Designing a nanobody against a RES domain-containing protein

The target, a RES domain-containing protein from Sphingomonadales: MDVWPDNWPIVRAFTAISTQWRTAPIGMGAYRYLGLDYTAAKAGLEMAGITVTAEQWKGVRVMERAATIELNGGEG

The starting nanobody, numbered sequentially along its chain: QVQLVESGGALVQPGGSLRLSCAASGFTIEYGILRWYRQAPGKEREWVAGMMKILNHISYEDSVKGRFTISRDDARNTVYLQMNSLKPEDTAVYYCNVGLLGEYWGQGTQVTVSS

The two are predicted to dock like this:
Amino acid sequence: MDVWPDNWPIVRAFTAISTQWRTAPIGMGAYRYLGLDYTAAKAGLEMAGITVTAEQWKGVRVMERAATIELNGGEG
Amino acid sequence: QVQLVESGGALVQPGGSLRLSCAASGFTIEYGILRWYRQAPGKEREWVAGMMKILNHISYEDSVKGRFTISRDDARNTVYLQMNSLKPEDTAVYYCNVGLLGEYWGQGTQVTVSS
């Protein structure tokens, strides 16, 4: 049983849409991540049968910002 | 109440090693976006290393690649930074950062590398 606040719906939603990134070329064969494509993300959540509250969506947006910084900070 | 606490900072000689810890309470780090930053005196805070379990992604700033290792212990809800082959240029206050239900920062731990 999870003893922390229930953040699993946020993680589930983010995982389902974490393949839908907008990118832009920045030269020298490199790309910058701009954030999630929300139209594609909405479609992905609908097809997966996932609904999120407005409060949960704020958590998804925090994960999106943190992930964008990480993806742009290095080439793993 | 959400809290991150860094520890493990110390004074070491060049070439030495340290392991920094970042213990989290009030939330679960397992699926968070985990990062370490550092800030040297008179400089802006800079990103050092990051990891995301969800995307199976680990990355390092170029100057620490091969010397530093980010890791986590989900059972202890703790993030680590193993620092090897330390140089005077690594002297800084080190901060952990977690993106999950908000952006959370610790208070920092001082690492000093000098002879």

All structures and outcomes here are computed predictions rather than measurements, and real binding may differ.

1. Problem: The starting nanobody has no reliable pose on the target, so its G26 (CDR1) and L55 (CDR2) have no known partners. Do G26S and L55A improve its predicted affinity? Solution: No, predicted affinity is poorer. The mutant cannot be placed either, so no contacts explain the result. The starting nanobody remains the working design.

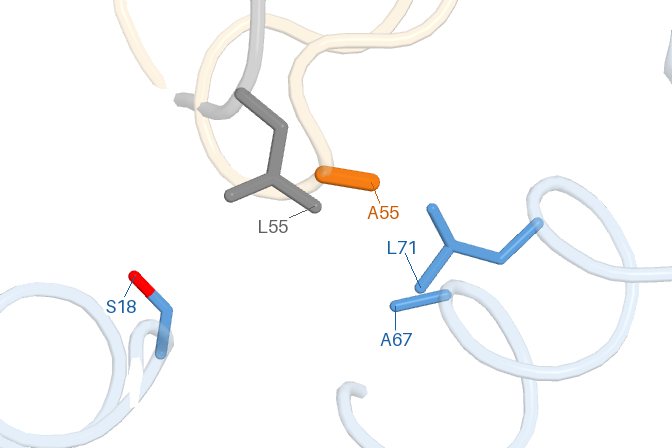
Binder L55A near target S18, A67 and L71, with the old side chain gray, the new one orange and target residues blue. Each close-up shows one of several predicted models, with close polar atoms joined by dashes; the text follows the consensus of the predictions, so the two can differ.

2. Problem: Binder T28 (CDR1) and G102 (CDR3) likewise have no known partners. With T28P and G102R, does predicted binding go down? Solution: No, it goes up, and this mutant becomes the working design. A pose emerges with P28 against target W4, while R102 makes no lasting contact. Proline's ring may suit the flat tryptophan, though either substitution could be responsible.

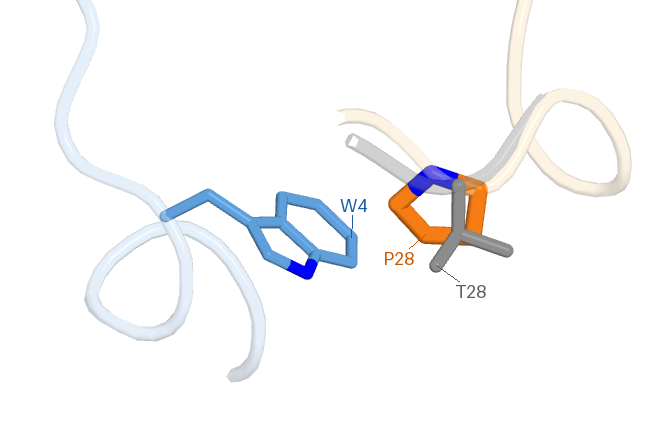
Binder T28P beside target W4, with the two designs superimposed.

3. Problem: Binder G50 (CDR2) grazes target E70, and L101 (CDR3) rests against target N7, I10, G59 and V62. Is modelled binding tighter or looser after G50L and L101S? Solution: Far looser, with no dependable pose. Serine is probably too small and polar for that largely nonpolar patch, and L50 may add crowding.

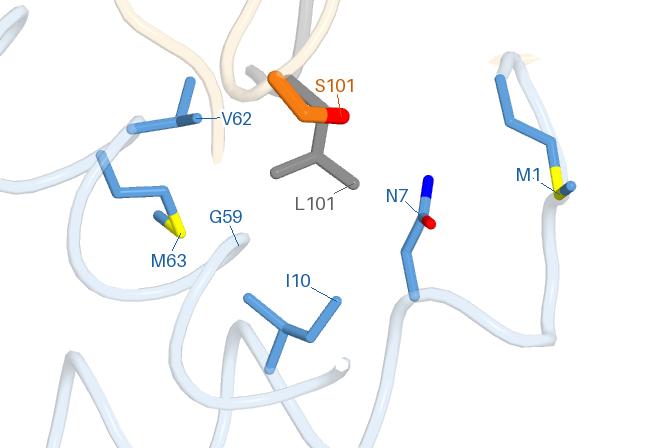
Binder L101S among target N7, I10, G59, V62 and M63, with the two designs superimposed.

4. Problem: In CDR1, binder G26 brushes target W4, while Y31 lies against target W4, W8 and V11. Do G26L and Y31L give better predicted affinity than the working design has? Solution: No, poorer, and the pose becomes uncertain. Leucine may fit the tryptophans less well than an aromatic ring does, although G26L could contribute.

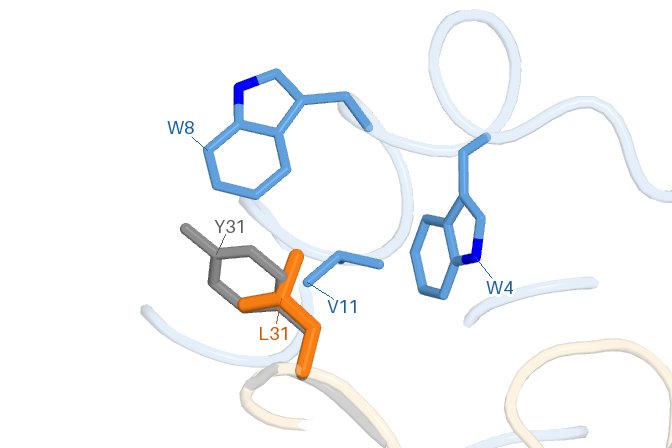
Binder Y31L beside target W4, W8 and V11.

5. Problem: Binder G99 and E103, both in CDR3, make no consistent target contact. With G99H and E103S, does predicted binding drop? Solution: No, it rises greatly, and both are carried forward. The pose shifts: H99 meets target A66, while S103 stays free. Binder Y31 now reaches target T15, and binder M52 reaches target E70 and L71. Histidine may fill a gap beside the small alanine and reseat the loops, but removing E103's charge could also help.

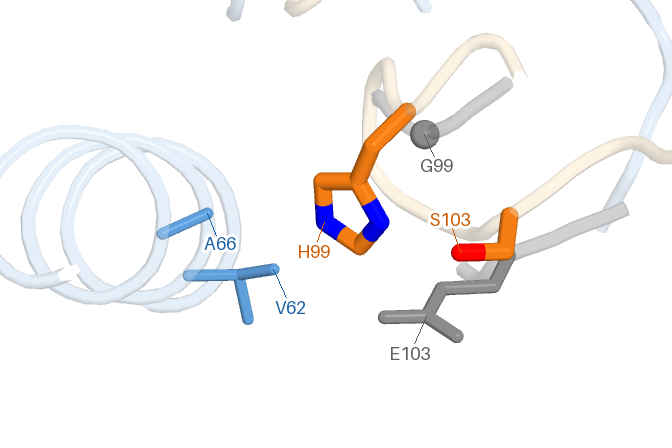
Binder G99H and E103S, with target V62 and A66.

6. Problem: In CDR3, binder L100 nestles against target W4, V11 and M63, and Y104 skims target D2. Is computed binding tighter or looser after L100R and Y104M? Solution: Much looser, and the binder can no longer be placed reliably. The likely cause is arginine's charge in a hydrophobic site, though Y104M is not tested separately.

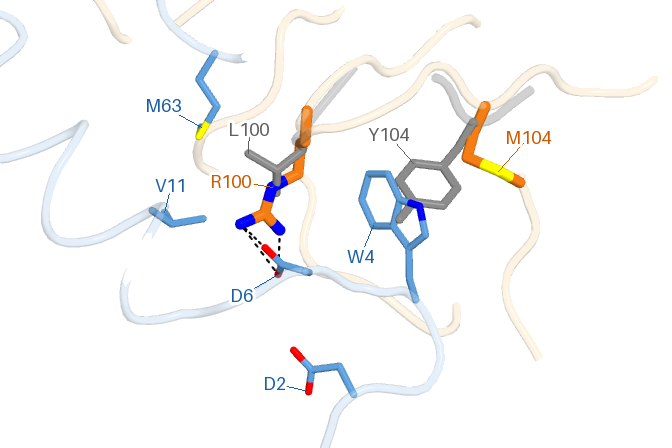
Binder L100R and Y104M, with target D2, W4, V11 and M63.

7. Problem: Binder L55 contacts target W21, Y33 and L71, while binder Y104 just reaches target D2. Do L55P and Y104R improve predicted affinity? Solution: Yes, and this mutant becomes the working design. P55 sits against target F14, W21 and L71, and R104 has no regular partner. Binder I54 moves from target F14 and W21 to T15, and binder F27 leaves target W4. Proline may stiffen CDR2 while fitting the aromatic patch, but R104 could share the credit.

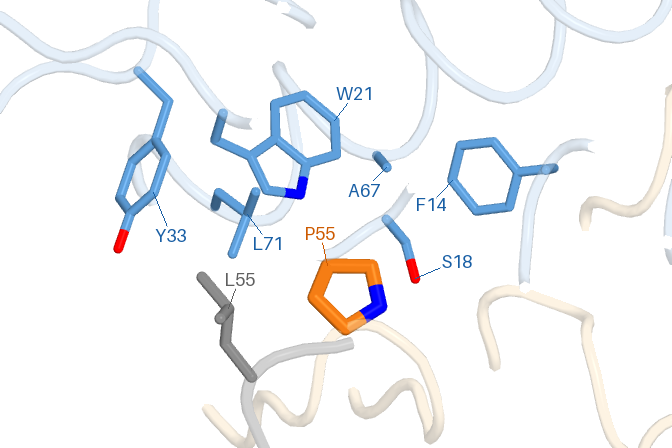
Binder L55P among target F14, W21, Y33 and L71.

8. Problem: Binder K53 (CDR2) has no lasting target contact, and H99 leans on target A66. With K53L and H99L, does expected binding go down? Solution: Yes, it drops sharply, leaving no trustworthy pose. Histidine's shape or polarity may matter, or K53 may support its loop indirectly.

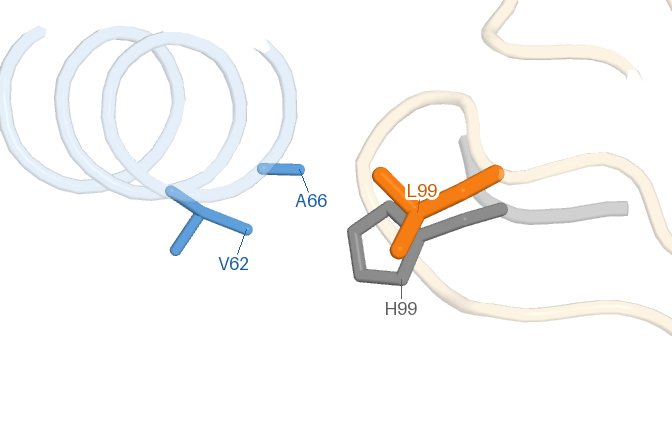
Binder H99L near target V62 and A66.

9. Problem: Binder M52 (CDR2) spans target A67, E70 and L71, and H99 touches target A66. Is predicted binding tighter or looser after M52I and H99L? Solution: Far looser, again without a settled pose. Isoleucine branches near the backbone and may fit less readily than flexible methionine, but H99L is also suspect.

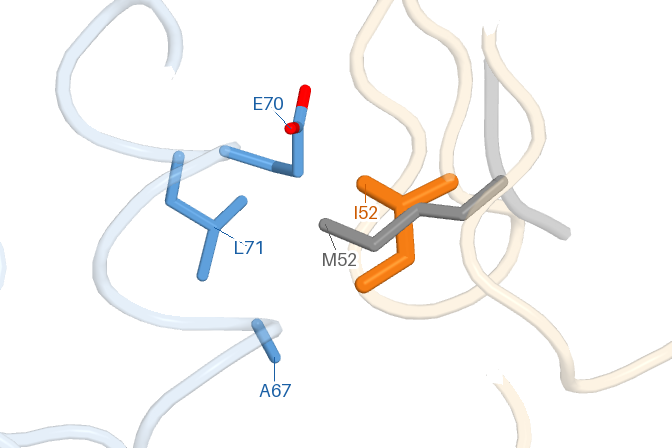
Binder M52I near target A67, E70 and L71.

10. Problem: Binder M52 contacts target A67, E70 and L71, whereas R104 has no regular partner. Do M52I and R104Y give better predicted affinity? Solution: No, much poorer. Yet I52 keeps those neighbours, and Y104 hydrogen-bonds to target D2 and W4. Elsewhere, binder F27, P28 and I54 gain target W4, W8 and S18 respectively, while binder Y31, I54 and P55 lose target W8, T15 and F14. That rearrangement may cost more than the hydrogen bonds return.

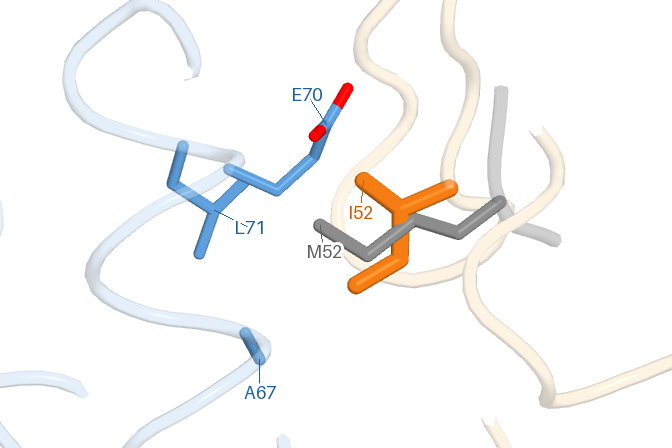
Binder M52I beside target A67, E70 and L71.

11. Problem: Binder I58 (CDR2) makes no consistent target contact, and H99 rests on target A66. With I58T and H99L, does modelled binding fall? Solution: Yes, it falls. T58 stays free and L99 still meets A66, but binder L100 loses target M63. Simply touching A66 seems insufficient, and histidine may help position its neighbour. An indirect effect of I58T remains possible.

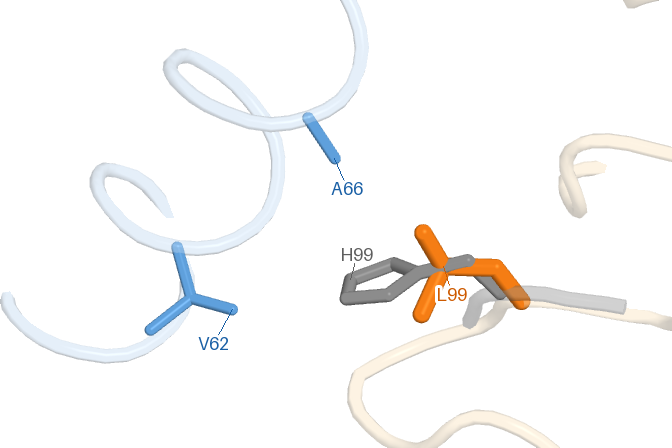
Binder H99L beside target V62 and A66.

12. Problem: Binder H99 touches target A66, and R104 is without a steady partner. Is predicted binding tighter or looser after H99L and R104Y? Solution: Much looser. L99 keeps A66 and Y104 hydrogen-bonds to target D2. Binder F27 gains target W4 and binder I33 gains target A67, but P55 loses target F14. As in mutant 10, the added contacts may come at the expense of CDR2's fit.

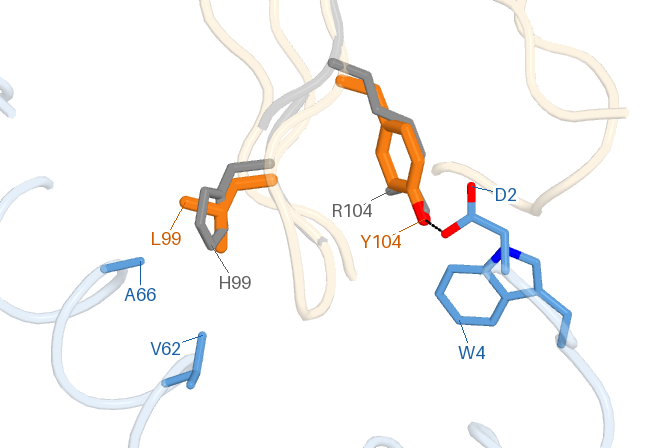
Binder H99L and R104Y, with target D2, W4, V62 and A66.

13. Problem: In the working design, G26 has no lasting target contact, while R102 now forms a salt bridge with target D2. Do G26R and R102L improve predicted affinity? Solution: No, it is about equal, and the working design stays. R26 brushes target D2 and W4, and L102 grazes target M1. The salt bridge may be worth little at the target's chain end, or R26 may compensate for it.

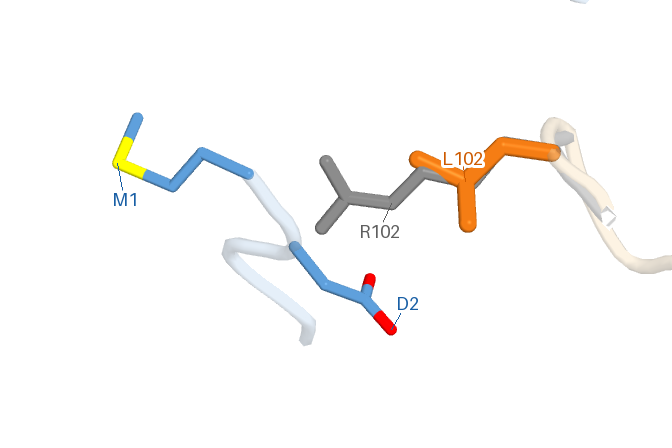
Binder R102L near target M1 and D2.

14. Problem: Binder M52 lies across target A67, E70 and L71, and N56 (CDR2) has no regular partner. With M52I and N56D, does computed binding go down? Solution: Yes, steeply. I52 loses L71 and D56 finds no partner. Binder H57 loses its hydrogen bond to the backbone of target E70, P55 loses target F14, and I54 trades target T15 for S18. The new branching, the new charge or both probably displace CDR2.

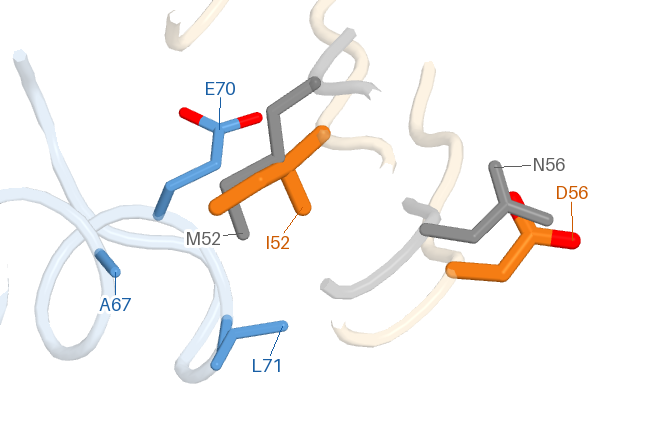
Binder M52I and N56D, with target A67, E70 and L71.

15. Problem: Binder I54 (CDR2) touches target T15, and L101 sits among target N7, I10, G59 and M63. Is predicted binding tighter or looser after I54V and L101I? Solution: Far looser. V54 keeps T15, but I101 loses G59 while retaining the rest, and binder L100 loses M63. This site probably selects for leucine's shape as well as its hydrophobicity, though the smaller V54 may also cost something.

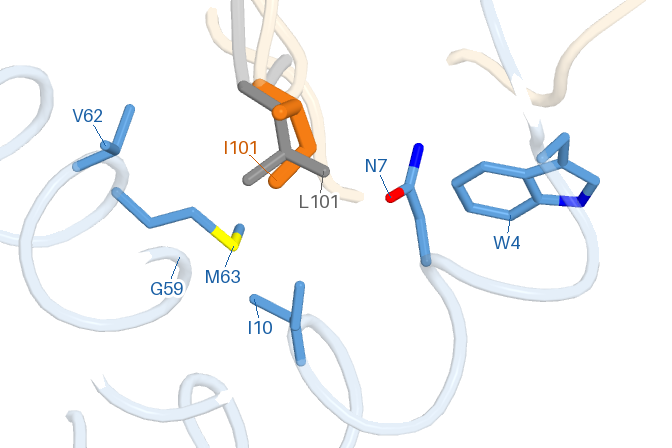
Binder L101I among target N7, I10, G59 and M63.

16. Problem: Binder Y31 covers target W8, V11 and T15, and H99 meets target A66. Do Y31S and H99V give better predicted affinity? Solution: No, far poorer. S31 keeps only V11, while V99 touches target V62 and A66. Binder I33 gains packing against target M63 and A67, as does R35 against target E70, but binder P55, H57 and L101 lose theirs against target F14, E70 and M63 respectively. Removing both rings plausibly unsettles the whole interface.

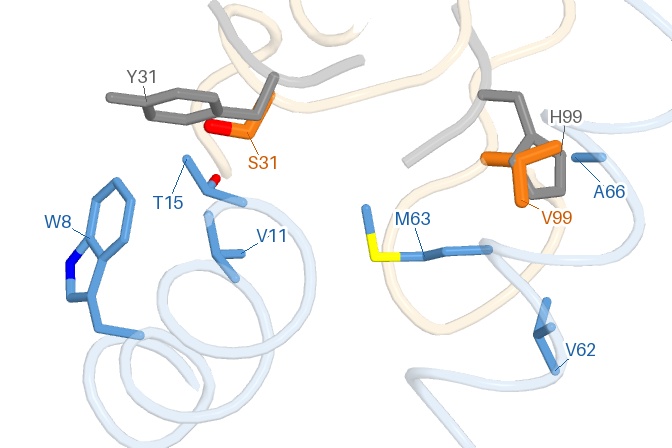
Binder Y31S and H99V, with target W8, V11, T15, V62 and A66.

The best design is mutant 7, which carries T28P, L55P, G99H, G102R, E103S and Y104R. It is predicted to bind far better than the starting nanobody, with moderate confidence in its interface.

Its sequence: QVQLVESGGALVQPGGSLRLSCAASGFPIEYGILRWYRQAPGKEREWVAGMMKIPNHISYEDSVKGRFTISRDDARNTVYLQMNSLKPEDTAVYYCNVHLLRSRWGQGTQVTVSS

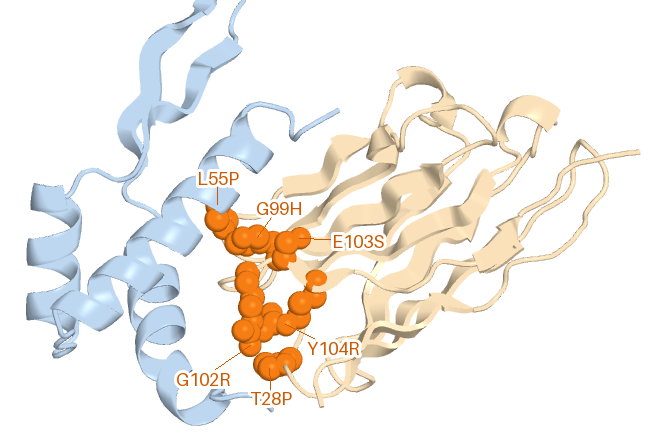
The final complex, with the target pale blue, the binder pale orange and side chains that differ from the start as orange spheres.

The predictions favor a binder that covers this target's helices with closely fitting, mostly nonpolar side chains. Because substitutions come in pairs, each individual preference is an inference. In CDR1, the predictions favor rings: P28 against target W4, and aromatic Y31 across target W8, V11 and T15. Alongside them, binder I33 meets target A66 and E70, and positive R35 pairs with that glutamate. In CDR2, they favor flexible M52 over target A67, E70 and L71, I54 at target T15, compact P55 against target F14, W21 and L71, and H57 hydrogen-bonded to the target's E70 backbone. In CDR3, they favor histidine at 99 beside target A66, and leucines at 100 and 101 on the patch around target W4, I10, G59 and M63. The salt bridge from R102 appears replaceable.

The predictions disfavor designs that put charged or small polar residues in place of those leucines, remove the ring at binder position 31 or 99, or restore tyrosine at 104. Even mutants with conservative swaps to isoleucine at 52 or 101 fare badly, and extra hydrogen bonds at the interface's edge do not appear to repay disturbed packing.